The target is the bacterial RQC P-site tRNA stabilizing factor.

Target sequence: MRLDKYLKVSRIIKRRTIANELCDAKHVSVNGKVQRASYDVKEGDVIEIRMGERIIKVQVLNVLEHATKVNANEMYKPL

Starting nanobody, numbered sequentially along its chain: QVQLVESGGGLAKPGGSLRLSCVATGTVYNIKDMGWYRQAPGKDRELVAEIVLGAYKVYADSVKGRFTISRDDAKNAVYLQMSDLKSEDTAVYYCNIDLNLGSRSRGEEYDYWGQGTRVTVSS

This is the structural model for those sequences.
């Protein structure tokens, strides 16, 4: 699953266009490496979103093609 | 439980200014997103401006350069400074906050909405 889609389906970022913009602006790293919106997310990946001094860090637990509000939180673990 | 209190709506003339305020009270922690939506009669609710993940500001194309979103973390508040108002800006404006970057689906709601504040721009 594309990184921008994963961020949207997991509800970490509400809109896929914003997830894409953040990836293009190099705010998103996976396993310590800045990644494009097209990166293929894998279980166990550590996603880091850097917002100036603020850093949001999650571990990918599951990659669901479609998620409800309830199971979207099961897709990741906050670090 | 979170409650949102909106203020600052009202009547303005074209080219005028208004400042909307929204204060979140209750068990407010782990705010993910804060923002403003609007709904004109007969239209769908649309995004106006949002602070995503506590820092990234997003604006609808129709308000870019005229509206400025800001926040005050000490007050759990989000503001919308509206300048150069146009008749097309007439709508009910809703404050929205989105909580939760958690591994659990605790709390019955992940997002909260204000009751809305009416903004009317007319000559």

All structures and binding effects here are computed, not measured.

## Design 1

What do p.Tyr56Leu, p.Ser105Asp and p.Tyr110Arg do to the starting nanobody? In CDR2, Tyr56 rests against target Ile18, Leu22 and Met51 and hydrogen-bonds to Glu21. In CDR3, Ser105 grazes target Asn73, and Tyr110 has no lasting contact.

Result: Predicted affinity is lower. Leu56 only brushes the hydrophobic patch and cannot hydrogen-bond to Glu21, the likeliest cost. Asp105 loses contact, while Arg110 skims target Asn73.

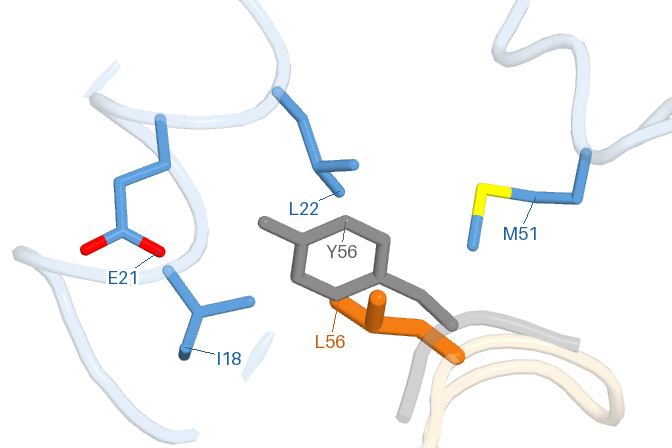
The change p.Tyr56Leu beside target Ile18, Glu21, Leu22 and Met51, with the old side chain gray, the new one orange and target residues blue. Only one of the repeated predictions is pictured each time, with dashes for its possible hydrogen bonds; the text goes by what most predictions agree on, which may be fewer bonds.

## Design 2

How do p.Asp33Trp, p.Val52Leu and p.Asp111Glu fare? Asp33 (CDR1) lies against target Lys14, Val52 (CDR2) against Ile18, and Asp111 (CDR3) just reaches Lys69.

Result: The design ranks far lower, with no reliable modelled placement. A bulky tryptophan may crowd target Lys14, though no change is tested alone.

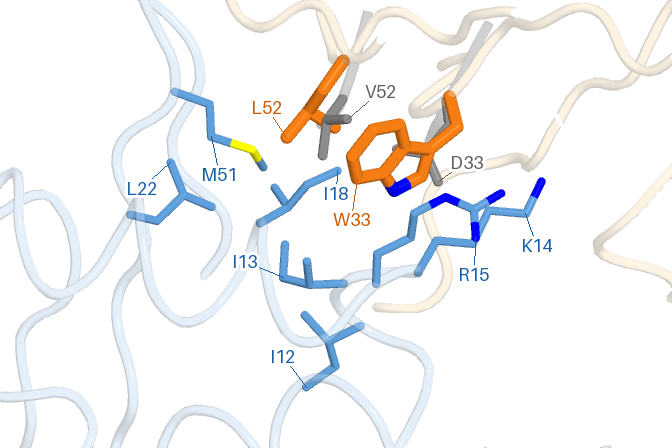
The changes p.Asp33Trp and p.Val52Leu near target Lys14 and Ile18.

## Design 3

What follows from p.Tyr56Pro, p.Leu101Tyr and p.Ser105Asn? Tyr56 covers the target's Ile18 patch, Leu101 (CDR3) nestles against target Ile12, Ile56 and Tyr76, and Ser105 grazes Asn73.

Result: This is expected to be a much weaker binder, and its position is uncertain. Proline removes the ring and constrains the backbone, while tyrosine may be too large at 101.

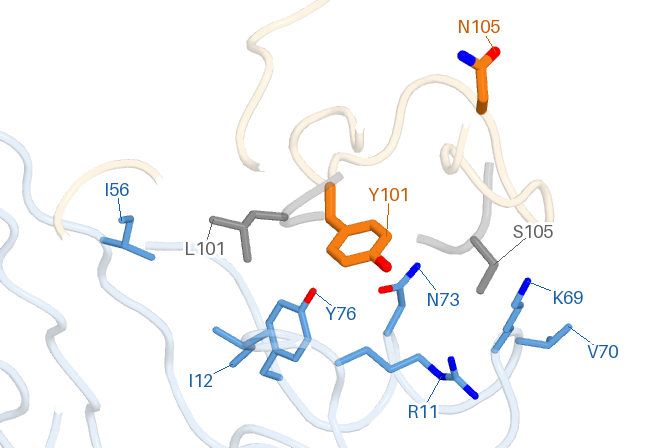
The changes p.Leu101Tyr and p.Ser105Asn, laid onto the earlier pose, near target Ile12, Ile56, Asn73 and Tyr76.

## Design 4

What happens with p.Glu50Arg, p.Gly102Lys and p.Tyr110Arg? Glu50 (CDR2) forms salt bridges with target Lys14 and Arg15. Gly102 (CDR3) skims target Asn73, Tyr76 and Pro78, and Tyr110 has no stable partner.

Result: It comes out far behind in the prediction, without a dependable pose. Arginine at 50 would face two positive target residues, plausibly turning attraction into repulsion.

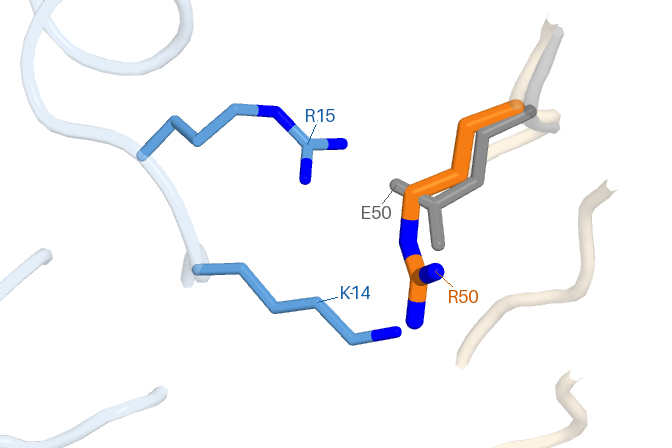
The change p.Glu50Arg, laid onto the earlier pose, beside target Lys14 and Arg15.

## Design 5

How does CDR2 respond to p.Val52Tyr, p.Ala55Tyr and p.Tyr56Phe? Val52 meets target Ile18, Ala55 meets Met51, and Tyr56 touches both while bonding to Glu21.

Result: Predicted affinity is much lower, and no trustworthy complex emerges. Two added rings may overfill the space, and phenylalanine lacks the hydroxyl for target Glu21.

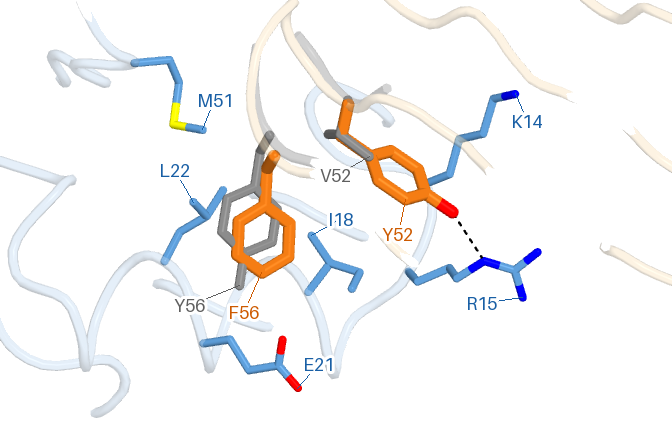
The changes p.Tyr56Phe and p.Val52Tyr near target Ile18, Glu21, Leu22 and Met51.

## Design 6

Where do p.Val58Ala, p.Leu101Lys and p.Ser103Glu lead? Val58 (CDR2) leans on target Ile18, Leu101 on Ile12, Ile56 and Tyr76, and Ser103 (CDR3) brushes Asn73.

Result: The design ranks lower. Ala58 still meets target Ile18, but Lys101 and Glu103 hold no contact, suggesting that a charge suits Leu101's hydrophobic site poorly. Target Arg54 gains a hydrogen bond to binder Leu53's backbone and no longer sits near the like charge of binder Arg71, without rescuing the design.

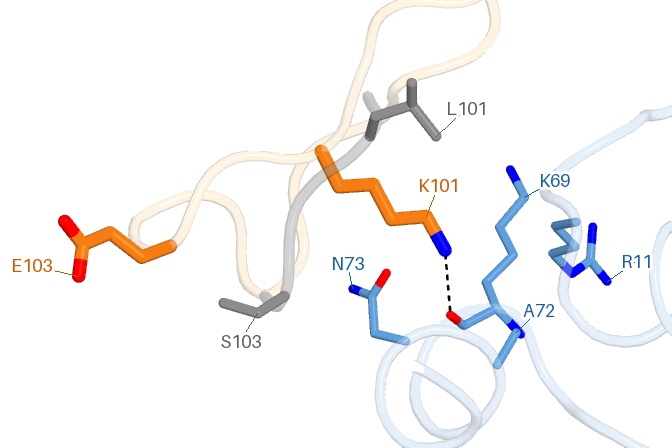
The changes p.Leu101Lys and p.Ser103Glu, with the old binder laid onto the new pose, near target Arg11, Lys69, Ala72 and Asn73.

## Design 7

What comes of p.Lys32Trp, p.Leu53Met and p.Asn96Glu? Lys32 (CDR1) hydrogen-bonds to the backbone of target Arg11 and Ile12. Leu53 (CDR2) sits among target Ile13, Ile49, Met51 and Ile56, and Asn96 (CDR3) hydrogen-bonds to Lys14.

Result: A much weaker binder is expected. Trp32 trades its bonds for contact with target Ile56. Met53 loses target Ile13 but bonds through its backbone to Arg54, and Glu96 forms a salt bridge with Lys14. These exchanges don't clearly explain so large a drop.

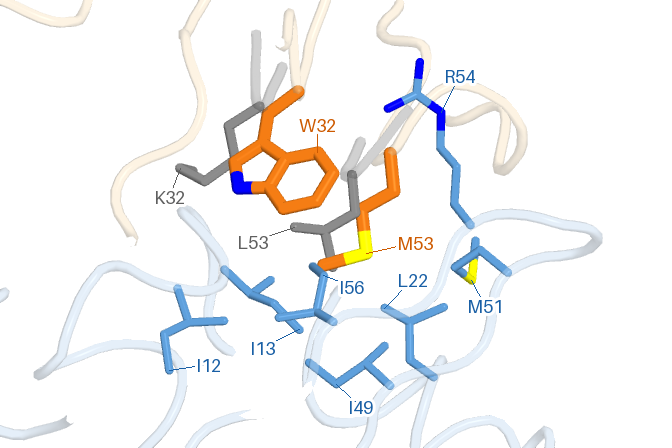
The changes p.Leu53Met and p.Lys32Trp near target Ile12, Ile13, Ile49, Met51 and Ile56.

## Design 8

How do p.Gly54Lys, p.Asn96Asp and p.Gly102Ser compare? Gly54 (CDR2) grazes target Arg54, Asn96 bonds to Lys14, and Gly102 skims Asn73, Tyr76 and Pro78.

Result: This design ranks far lower. Lys54 presses against the similarly charged target Arg54, which is no longer close to binder Arg71. Ser102 loses target Tyr76, and Asp96 pairs with Lys14. Losing two flexible glycines may strain the loops, or a further acid may crowd those already around target Lys14.

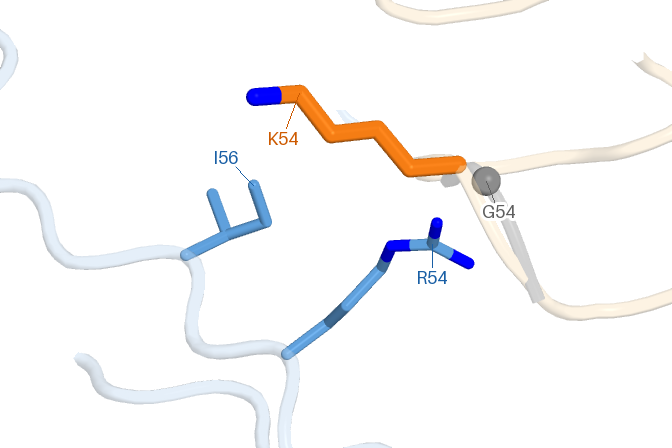
The change p.Gly54Lys beside target Arg54 and Ile56.

## Design 9

What do p.Val52Ile, p.Asp98Val and p.Ser105Asp bring? Val52 rests on target Ile18, Asp98 (CDR3) forms a salt bridge with Lys14, and Ser105 brushes Asn73.

Result: It comes out behind in the prediction. Ile52 only grazes target Ile13, Ile18 and Met51, Val98 scarcely reaches Lys14, and Asp105 loses contact. Although binder Glu50 now lies against target Lys14, the looser fit at 52 and 98 probably costs more.

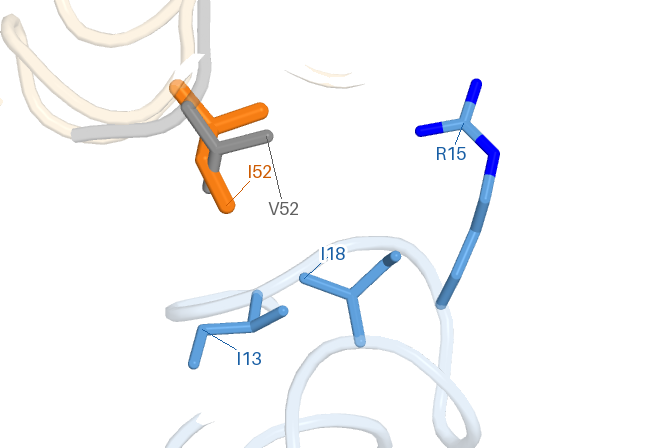
The change p.Val52Ile near target Ile13, Arg15 and Ile18.

## Design 10

What is the effect of p.Val58Tyr, p.Ser103Thr and p.Tyr110Glu? Val58 contacts target Ile18, Ser103 skims Asn73, and Tyr110 lacks a regular partner.

Result: Predicted affinity is lower. Tyr58 keeps target Ile18, while Thr103 and Glu110 brush Pro78 and Lys69, respectively. Binder Tyr37 and Glu50 both lose their bonds to target Arg15, perhaps because the new ring shifts the fit.

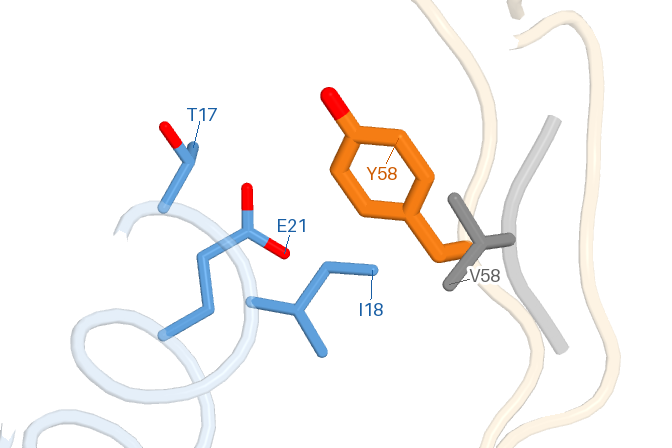
The change p.Val58Tyr near target Thr17, Ile18 and Glu21.

## Design 11

How do p.Ile31Val, p.Ser103Asn and p.Tyr110Leu fare? Ile31 (CDR1) grazes target Arg54, Ser103 grazes Asn73, and Tyr110 makes no lasting contact.

Result: This is expected to be a stronger binder, and it becomes the best design so far, carrying all three changes forward. Val31 hydrogen-bonds through its backbone to target Arg54, while Asn103 and Leu110 hold no contact. The smaller valine may let CDR1 approach more closely.

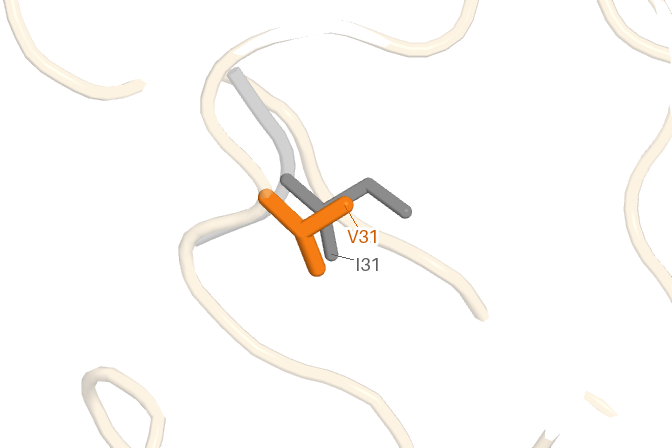
The change p.Ile31Val, with no target residue close enough to be drawn.

## Design 12

What happens when design 11 takes p.Lys32Asp, p.Glu50Phe and p.Asn100Ser? Lys32 bonds to the backbone of target Arg11 and Ile12, Glu50 pairs with Lys14 and Arg15, and Asn100 (CDR3) brushes Arg11 and Tyr76.

Result: The design ranks far lower and cannot be placed reliably. Phenylalanine offers the target's positive charges no counter-charge, and aspartate cannot donate lysine's hydrogen bonds. Either could contribute.

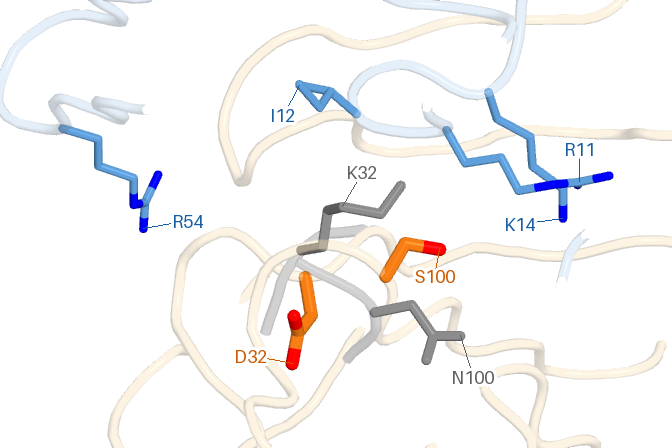
The changes p.Lys32Asp and p.Asn100Ser near target Arg11, Ile12, Lys14 and Arg54.

## Design 13

Where do p.Glu50Tyr, p.Leu53Phe and p.Gly102Thr lead? Glu50 pairs with target Lys14 and Arg15, Leu53 sits among Ile13, Ile49, Met51 and Ile56, and Gly102's backbone hydrogen-bonds to Tyr76.

Result: Predicted affinity is much lower, with the pose unresolved. Again the acid at 50 is gone, though a rigid ring at 53 or a branched side chain at 102 may also fit poorly.

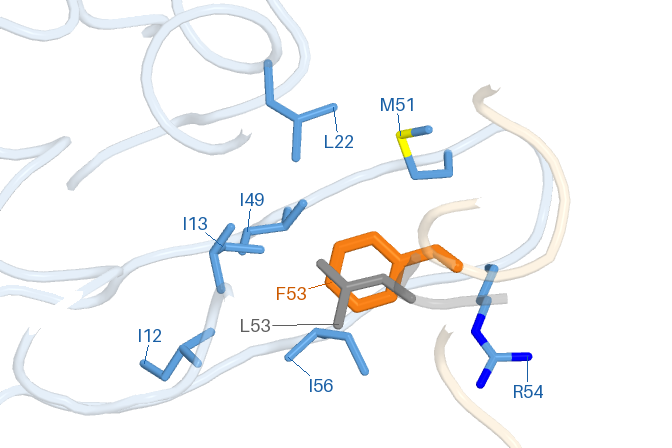
The change p.Leu53Phe among target Ile13, Ile49, Met51 and Ile56.

## Design 14

What follows from p.Asn30Gln, p.Asp98Tyr and p.Arg104Lys? Asn30 (CDR1) grazes target Arg54, Asp98 lies against Lys14 in a salt bridge, and Arg104 (CDR3) rests on Asn73.

Result: It comes out ahead of design 11 in the prediction, and all three changes carry forward as the best design so far. Gln30's backbone bonds to target Arg54, Tyr98 lies along Lys14 and bonds to Arg11's backbone, and Lys104 loses contact.

Elsewhere, binder Val31 swaps target Arg54 for Ile56, Tyr37 bonds to target Lys14, and Asn100 bonds to target Ile12's backbone as Lys32 loses both its bonds. This rearranged network apparently outweighs the lost salt bridge.

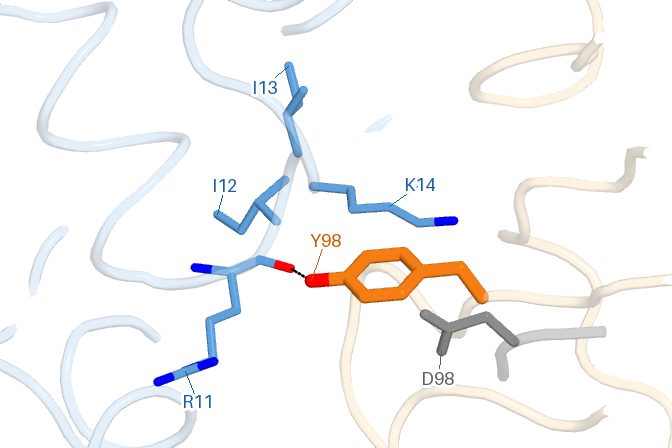
The change p.Asp98Tyr beside target Arg11, Ile12, Ile13 and Lys14.

## Design 15

How does design 14 respond to p.Gln30Asn, p.Val31Ile and p.Tyr98Asp? Gln30 bonds to target Arg54, Val31 meets Ile56, and Tyr98 engages Arg11 and Lys14.

Result: These returns to the starting residues rank lower. Asn30 loses contact, Ile31 merely grazes target Arg54, and Asp98 touches Lys14 without a salt bridge. Binder Lys32 regains target Ile12, but the Tyr37 bond to Lys14, the Asn100 bond to Ile12 and the Leu110 contact with Arg11 disappear. The three replaced residues seem to matter, at least as a group.

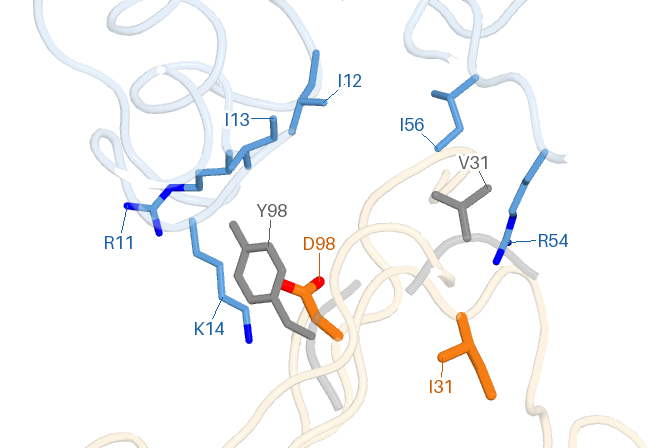
The changes p.Tyr98Asp and p.Val31Ile near target Arg11, Lys14, Arg54 and Ile56.

## Design 16

What do p.Leu101Ile, p.Glu108Asp and p.Leu110Tyr do in CDR3? Leu101 contacts target Ile12, Ile56 and Tyr76, Glu108 has no stable partner, and Leu110 rests on Arg11.

Result: Predicted affinity is about level with design 14, so the changes are not kept. Ile101 exchanges target Ile12 for Pro78, Asp108 meets Lys69, and Tyr110 touches Arg11 and Lys69. Binder Tyr56 gains target Met51, and binder Asp73 pairs with target Arg54. Isoleucine plausibly preserves the hydrophobic fit, but the extra contacts bring no evident gain.

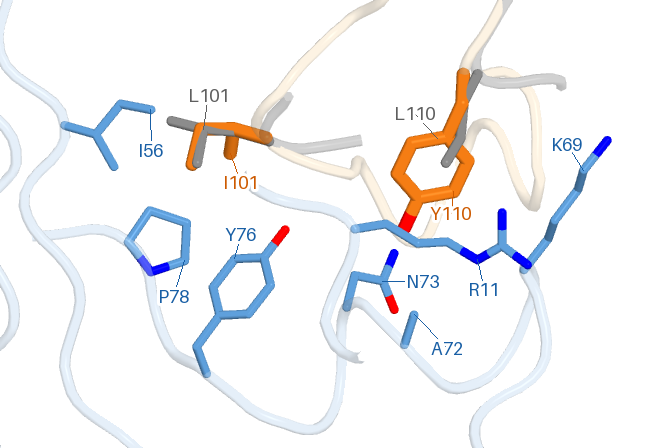
The changes p.Leu101Ile and p.Leu110Tyr near target Arg11, Ile56, Lys69, Tyr76 and Pro78.

## What the predictions favor

Design 14 is the best overall, ranking above the start with a confidently modelled interface. It carries p.Asn30Gln, p.Ile31Val, p.Asp98Tyr, p.Ser103Asn, p.Arg104Lys and p.Tyr110Leu.

Final sequence: QVQLVESGGGLAKPGGSLRLSCVATGTVYQVKDMGWYRQAPGKDRELVAEIVLGAYKVYADSVKGRFTISRDDAKNAVYLQMSDLKSEDTAVYYCNIYLNLGNKSRGEELDYWGQGTRVTVSS

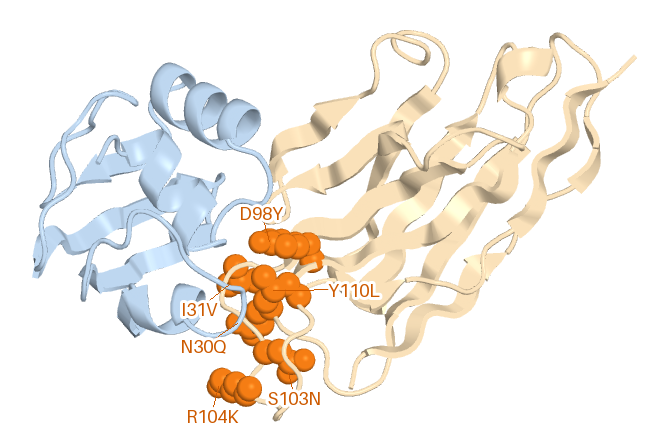
The final complex, with the target pale blue, the binder pale orange and side chains that differ from the start as orange spheres.

Because changes come in groups, each position's preference is an inference. Around target Lys14 and Arg15, the predictions favor one acid, binder Glu50, supported by neutral hydrogen-bonding residues: framework Tyr37, Asn96 and Tyr98. Binder Tyr98 and Asn100 also secure the target backbone at Arg11 and Ile12.

The target's hydrophobic surface suits compact binder residues at Val52, Ala55 and Val58, leucine at 53, and leucine or isoleucine at 101. Binder Tyr56 supplies both a ring for target Ile18 and Leu22 and a hydroxyl for Glu21. In CDR1, Gln30 and Val31 suit target Arg54 and Ile56.

The predictions argue against removing the binder's acid at 50, adding one at 96, enlarging 52, putting a charge at 101, or replacing Tyr56 or the glycines at 54 and 102.